Side chains at the interface of a minibinder and an N-acetyltransferase domain

The surface covered by this minibinder, on an N-acetyltransferase domain-containing protein, was made mostly of loops and neighbouring strands. It offered aromatic and aliphatic side chains to lean against, a few charged groups, and stretches of exposed backbone available for hydrogen bonding. Nothing here was tested at the bench: the structures and all changes in binding were computed.

The target sequence: MPDMLVRLYALPEGRASRLGTDVTIRRALAAERRTVVAWIEERFGSLWAGEAEAALSSTPTRIHIALCKGELSGFACHDVTALGFFGPTGVDEARRGRGIGEALLFESLSAMRAAGYAYAIIGGVGPADFYARAVGAVEIPDSTPGIYADMLSPDETGT

The starting binder, 66 residues long: DEAAYERSFALAYRYLRRNYELFSRFSDNLSDDEIEALIRELLGPPYDRFLAELGGSPAALRERYR

Here is the predicted structure of the unmutated complex.
């Protein structure tokens, strides 16, 4: 899975407000750490939960969340895997197909641009077409496995 | 913030440089000029800006952001 590059100085004009009025995108608060991390671990596993916990350790936090009628429905981190990176990101399976992932992506990249970044890197991309269409991301040729080479895994012991 | 902008360029440049140097070792040899051309294509106008600030020298750019 290749990495992708986003040119934040040329970020397309976003449609984050195309969501229904029942969806809110905002940074998670430090007080929400245990709730957010547990929610991510249950749905996406311990590696992404670990990155999300790191994102919650700074002020402002480096994680945006999506709330549907007050219920946690998705998340996106930035500057966690490494400085200048976007991800991890995920949307609750039941809430997919409503533009939440695109809104989280745009809000997270906009926060990076506002902080002065010219670029964001999206590491280990599964849905390349989604990122290309949503934010004009381009593939970085021959970038697998990239930053993830030799990463420790929860099943390293063979369990 | 101009310092954050330059830092962002430097991070992207280093990542891409390392990527293509590693790729060149396992695939087909890419010259330094070929690697710079690939990086320039990906990074766009900011590449040309920082290159010009260093006198148009790709070697100076490479050293600056090593």
């Amino acid at each position: 899975m290749p990495d992708m590059l986003v040119r934040l100085y040329a970020l397309p004009e976003g449609r984050a407000s195309r969501l229904g009025t029942d969806v809110t995108i905002r940074r998670a608060l430090a007080a929400e750490r245990r709730t957010v991390v547990a929610w991510i671990e249950e749905r996406f596993g311990s590696l992404w939960a670990g990155e999300a916990e790191a994102a919650l350790s700074s002020t402002p936090t480096r994680i945006h969340i999506a709330l549907c009628k007050g219920e946690l429905s998705g998340f996106a981190c930035h500057d966690v895997t490494a400085l200048g990176f976007f991800g991890p990101t995920g949307v609750d399976e039941a809430r997919r197909g409503r533009g939440i992932g695109e809104a989280l992506l745009f809000e997270s990249l906009s926060a990076m641009r506002a902080a002065g970044y010219a670029y964001a890197i999206i590491g280990g991309v599964g849905p390349a077409d989604f990122y290309a269409r949503a934010v004009g991301a381009v593939e970085i040729p021959d970038s697998t496995p990239g930053i993830y080479a030799d990463m420790l895994s929860p099943d390293e012991t063979g369990t | 913030d101009e310092a954050a902008y330059e830092r962002s360029f430097a991070l992207a440049y280093r990542y891409l440089r390392r990527n293509y140097e590693l790729f060149s070792r396992f695939s087909d040899n890419l010259s330094d000029d070929e690697i710079e051309a690939l990086i320039r294509e990906l990074l766009g106008p900011p590449y040309d800006r920082f290159l010009a600030e260093l006198g148009g020298s790709p070697a100076a750019l490479r050293e600056r952001y090593r």

The binder's first helix supplied most of the modelled interface. Its early turns lay against target residues Gly116 to Tyr119, its middle reached target Asp3, Phe85 and Ile121, and its later turns followed the target loop from Ile140 to Asp142. A smaller patch, where the binder's second helix gave way to its third, met target Arg7, Tyr9 and Tyr119. Each variant was made from the running best and compared with it, beginning with this design.

The edit p.Leu43Tyr, at the end of the second helix, brought a large predicted loss. Binder Leu43 had rested against target Tyr119, with its backbone hydrogen-bonded to target Tyr9 and Tyr119. The variant could not be placed reliably on the target, so its contacts were unknown, but a long, rigid phenol may have been too much for a space that suited leucine.

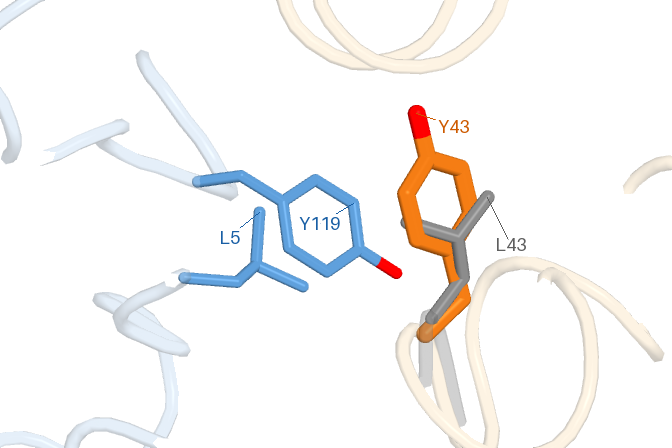
The p.Leu43Tyr site, with the old side chain in gray, the new one in orange, and target Leu5 and Tyr119 in blue. The close-ups each come from a single predicted structure, whose polar contacts are dashed; some don't hold up in repeat predictions, and the text doesn't count them.

At the start of the third helix, p.Pro45Phe left predicted binding essentially unchanged. Proline and phenylalanine both lay against target Tyr9, and the larger ring found no additional partner. The running best kept its proline.

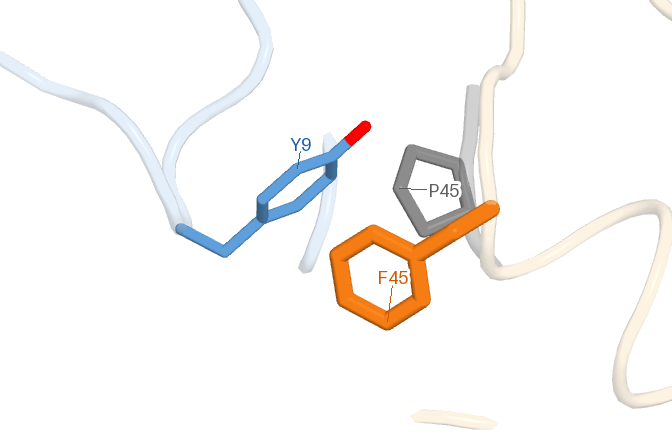
The p.Pro45Phe edit beside target Tyr9.

A large predicted loss followed p.Ser8Met in the first helix. Binder Ser8 had nestled against target Tyr117 and Ala118 and hydrogen-bonded to the backbone of Ala118 and Tyr119. No dependable bound arrangement emerged with methionine, which lacks the hydroxyl and probably needed more room than this close approach allowed.

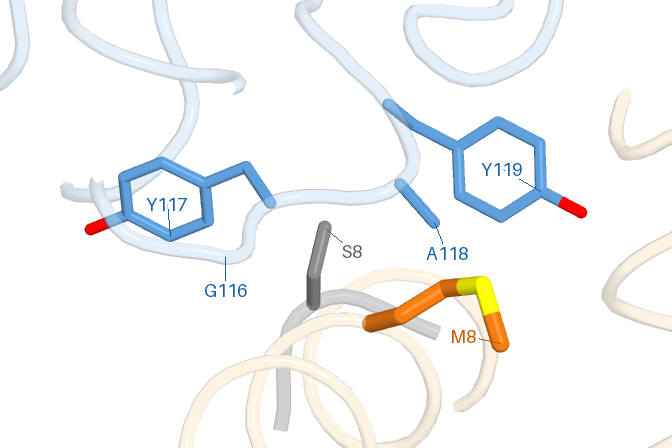
The p.Ser8Met variant laid onto the earlier design's pose, with target Gly116, Tyr117, Ala118 and Tyr119.

Midway along the same helix, p.Leu16Trp cost a great deal of predicted binding. The leucine had made a hydrophobic contact with target Ile140, whereas the tryptophan variant's position was uncertain. Tryptophan is hydrophobic too, so its bulk and flat shape were the likelier problem.

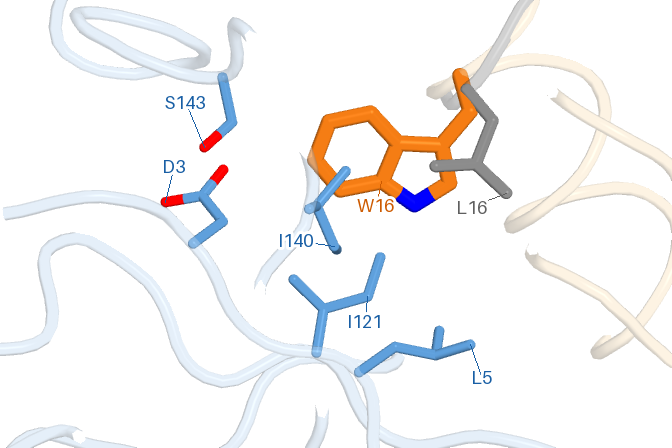
The p.Leu16Trp edit among target Asp3, Leu5, Ile121, Ile140 and Ser143.

With p.Glu41Phe, in the second helix, the predicted loss was large. Binder Glu41 had hydrogen-bonded to target Arg7 through its backbone, which phenylalanine could in principle also do, and the variant gave no trustworthy complex to inspect. The contacts therefore left the result unexplained, although removing a negative charge near an arginine may have mattered.

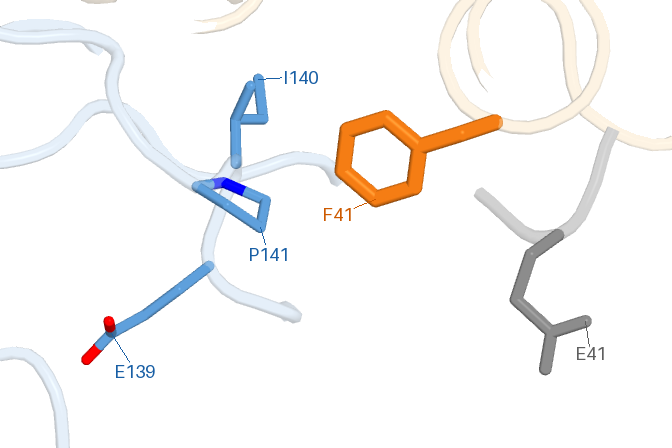
The p.Glu41Phe variant superimposed on the earlier design's pose, near target Glu139, Ile140 and Pro141.

The paired edit p.Ser8Asn/p.Leu43Val produced a predicted loss. It replaced both the serine that bonded to the target backbone and the leucine that leaned on target Tyr119, and the new contacts could not be assigned with confidence. Asparagine is larger than serine and valine has less reach than leucine, so either or both could have been responsible.

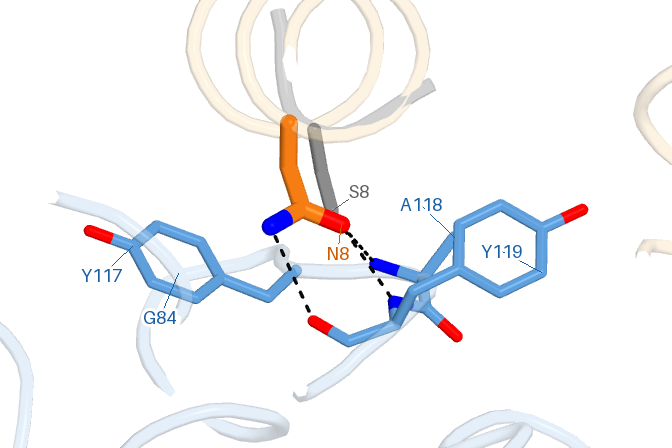
The p.Ser8Asn edit with target Gly84, Tyr117, Ala118 and Tyr119.

On its own, p.Ser8Leu led to a steep predicted loss. How this variant would sit on the target was unclear, but a leucine side chain could not reproduce serine's hydrogen bonds to the backbone of target Ala118 and Tyr119. As with methionine, a bulky nonpolar group seemed poorly suited to the spot.

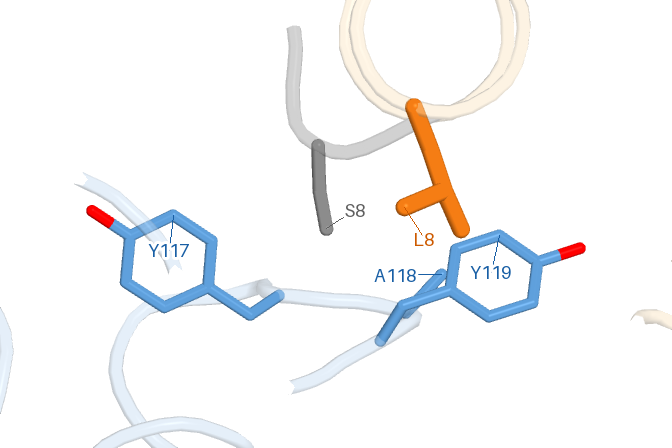
The p.Ser8Leu variant overlaid on the earlier design's pose, beside target Tyr117, Ala118 and Tyr119.

The combination p.Glu41Met/p.Pro45Ile showed a large predicted loss. Binder Glu41 and Pro45 had met target Arg7 and Tyr9 respectively, and their replacements had no well-defined placement. Both variants that removed Glu41 fared badly, which hinted at a role for its charge, but here its effect could not be separated from that of the isoleucine.

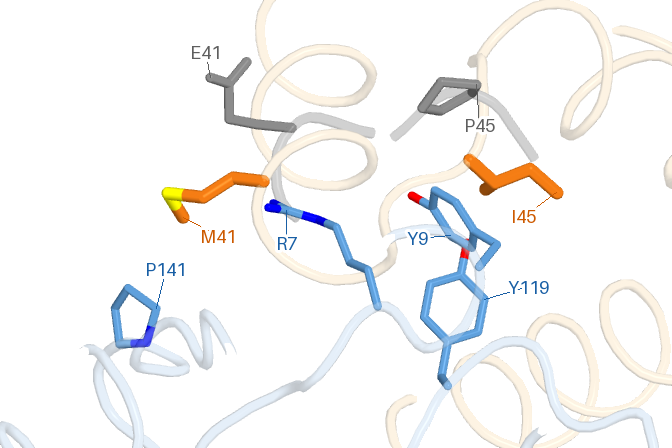
The p.Glu41Met/p.Pro45Ile variant laid onto the earlier design's pose, with target Arg7, Tyr9, Tyr119 and Pro141.

Late in the first helix, p.Phe26Arg delivered a large predicted gain. Neither the phenylalanine nor the arginine made a consistent contact with the target, so direct contacts did not account for it. Arginine may have been more comfortable facing solvent, or its charge may have complemented acidic target residues at a distance. This variant became the running best, and Arg26 was carried forward.

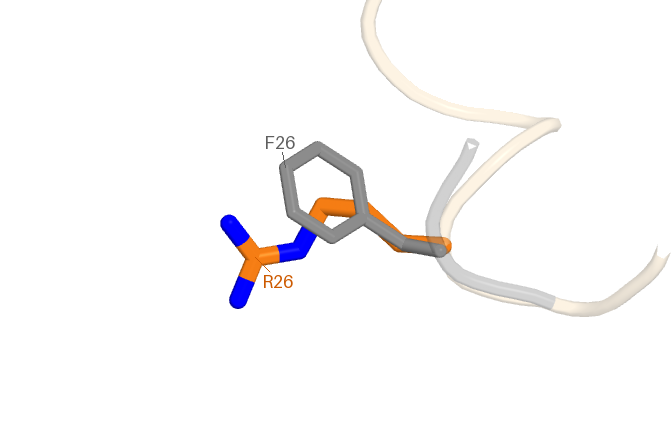
The p.Phe26Arg edit, with no target residue near enough to be drawn.

In the middle of that helix, p.Tyr15Arg resulted in a predicted loss. Binder Tyr15 had hydrogen-bonded to target Asp3 while lying against Phe85 and Ile121. Arginine kept the nonpolar partners but made no bond to Asp3, despite its opposite charge. Elsewhere, binder Tyr20 and Leu42 lost their contacts with target Pro141, and binder Glu41 lost its bond to target Arg7. A rigid ring with a polar tip apparently seated the binder better than a flexible charged chain.

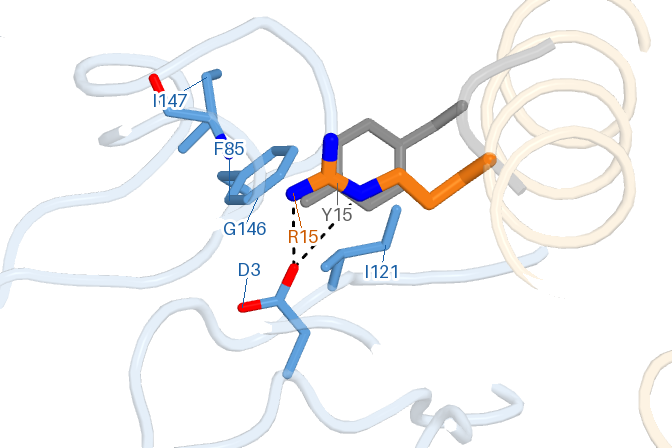
The p.Tyr15Arg edit with target Asp3, Phe85, Ile121, Gly146 and Ile147.

The variant p.Phe9Thr also registered a predicted loss. Threonine still touched target Tyr119, as phenylalanine had, and binder Asn19 picked up a contact with target Ser143. However, binder Pro45 parted from target Tyr9 and binder Pro46 from target Tyr119, suggesting that the large ring on the first helix helped hold the third helix in place.

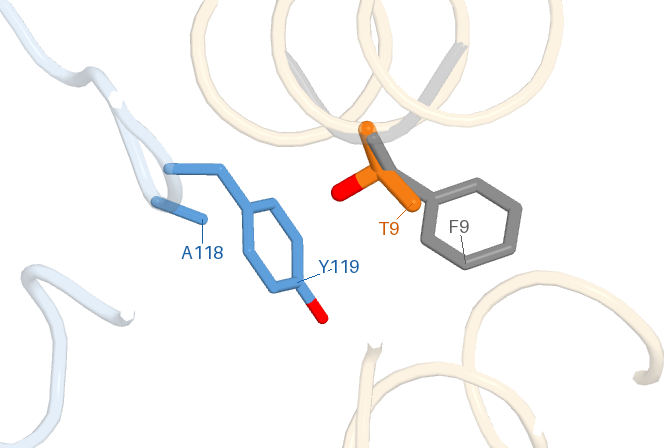
The p.Phe9Thr edit next to target Ala118 and Tyr119.

A predicted gain came from p.Asn19Ile. Binder Asn19 had hydrogen-bonded to the backbone of target Asp142. Isoleucine instead rested against target Ser143, and binder Phe23 recovered a contact with Asp142 seen in the starting design. Exposed hydrogen bonds compete with water, so a snug fit along this loop may have been worth more than the bond it displaced. Ile19 joined Arg26 in the running best.

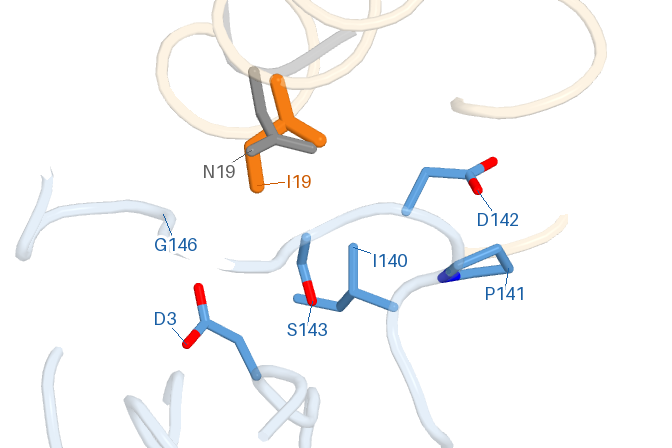
The p.Asn19Ile edit alongside target Asp3, Gly146 and the loop from Ile140 to Ser143.

Changing neighbouring aromatics with p.Tyr20Phe/p.Phe23Trp yielded a predicted gain. Binder position 20 exchanged a hydrogen bond to the backbone of target Pro141 for nonpolar contact with Ile140 and Pro141. Binder Trp23 covered target Pro141 as well as Asp142, which the phenylalanine had already touched, and binder Arg26 now formed a salt bridge with Asp142. Fuller coverage of the loop was a plausible cause, though neither edit could be credited alone. Both were carried into the running best.

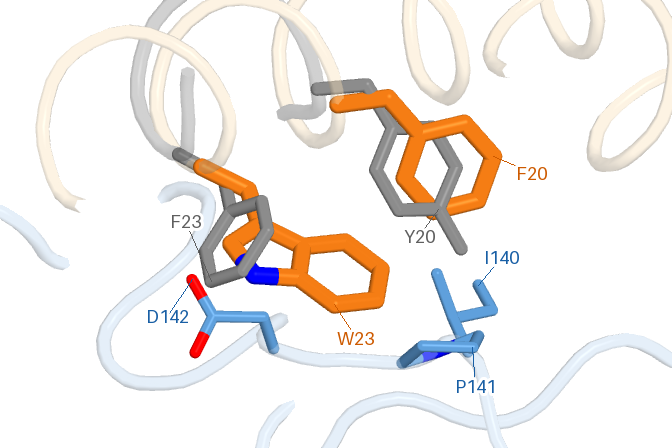
The p.Tyr20Phe/p.Phe23Trp edits with target Ile140, Pro141 and Asp142.

Made on this new background, p.Ser8Leu again caused a large predicted loss. This time its contacts could be read: leucine touched target Gly116 and Tyr117, and serine's hydrogen bonds to the backbone of Ala118 and Tyr119 were gone. Binder Ala4 also came away from target Gly116, and binder Tyr5 lost its backbone bond to that glycine. The larger side chain appeared to prise the start of the helix off the target.

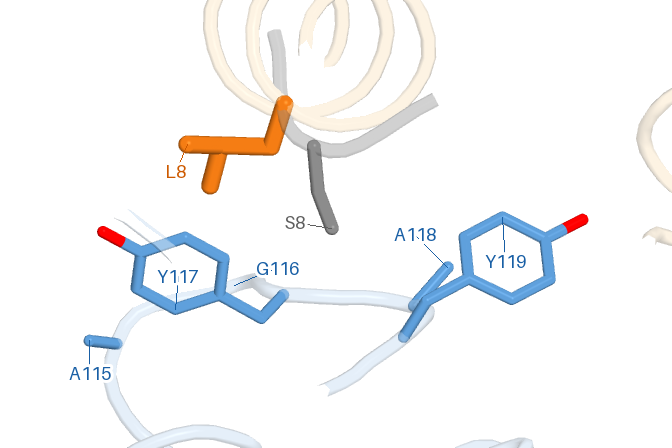
The p.Ser8Leu edit against the target segment from Ala115 to Tyr119.

For p.Tyr15Trp/p.Tyr47Val, the outcome was a predicted loss. Binder Trp15 retained the hydrogen bond to target Asp3 and the contacts with Phe85, Ile121 and Ile147, and it added Gly146, while binder Ile19 reached target Ile140. Missing were the close packing against Asp3 and the hydrogen bond to the Ile147 backbone that Tyr15 made in the running best. In the third helix, binder Tyr47 had only grazed target Tyr119, and valine had no lasting partner. Either edit might have caused the loss.

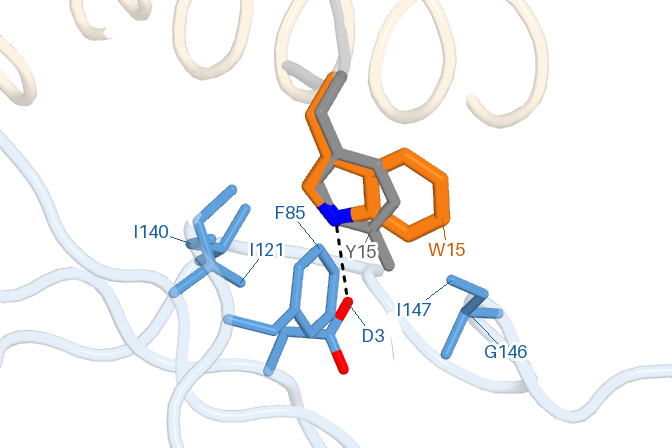
The p.Tyr15Trp edit among target Asp3, Phe85, Ile121, Ile140, Gly146 and Ile147.

The isomer swap p.Leu43Ile gave a predicted loss. Isoleucine preserved the backbone hydrogen bonds to target Tyr9 and Tyr119 and still leaned on Tyr119, but nearby binder Pro45 lost touch with target Tyr9. Branching closer to the backbone may have shifted the junction between the helices, a reading also compatible with the earlier variant that contained Val43.

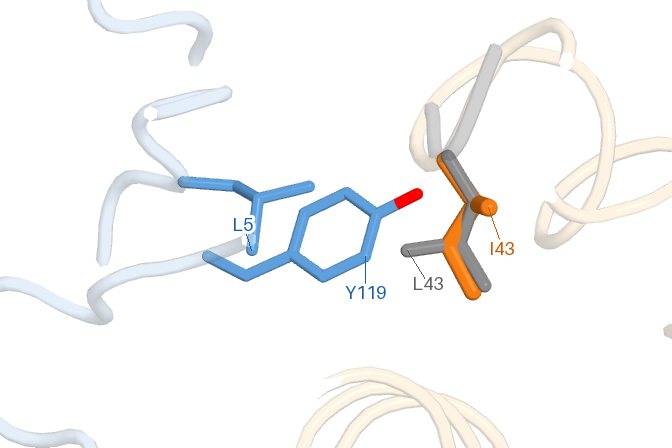
The p.Leu43Ile edit beside target Leu5 and Tyr119.

The best design overall was p.Asn19Ile/p.Tyr20Phe/p.Phe23Trp/p.Phe26Arg, a large predicted gain over the start with a confidently modelled interface. All its edits lay in the later turns of the first helix, where Arg26 ended up bonding to the backbone of target Asp142 as well as pairing with its charge.

Its sequence: DEAAYERSFALAYRYLRRIFELWSRRSDNLSDDEIEALIRELLGPPYDRFLAELGGSPAALRERYR

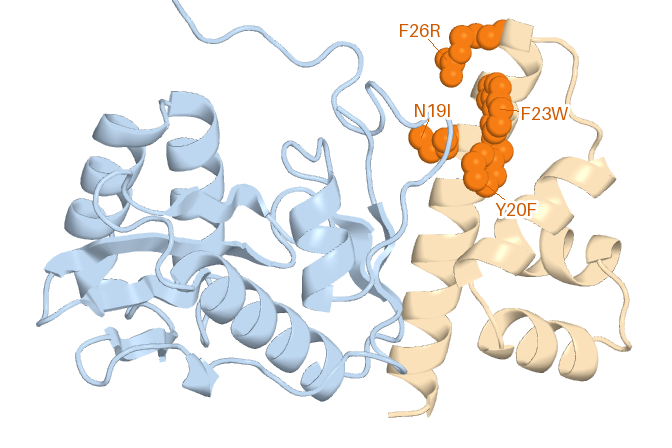
The whole final complex, with the target in pale blue, the binder in pale orange, and the side chains changed by p.Asn19Ile/p.Tyr20Phe/p.Phe23Trp/p.Phe26Arg as orange spheres.

Taken together, the predictions favored a binder whose first helix ran close to the target, with a small hydrogen-bonding serine at position 8 against the backbone of target Ala118 and Tyr119. They preferred phenylalanine at binder position 9 beside target Tyr119, tyrosine at 15 to span target Asp3, Phe85 and Ile121, and a moderately sized leucine at 16 against target Ile140. Along the target loop from Ile140 to Ser143, they favored nonpolar coverage from binder Ile19 and the pair Phe20 and Trp23, with Arg26 near the acidic target Asp142. In the smaller patch they supported keeping binder Glu41 and Leu43, while position 45 accepted either proline or phenylalanine.

The changes to avoid, by the same predictions, were extra bulk at binder positions 8, 16 and 43, a small polar residue at 9, arginine at 15, a hydrophobic replacement at 41, and branching next to the backbone at 43.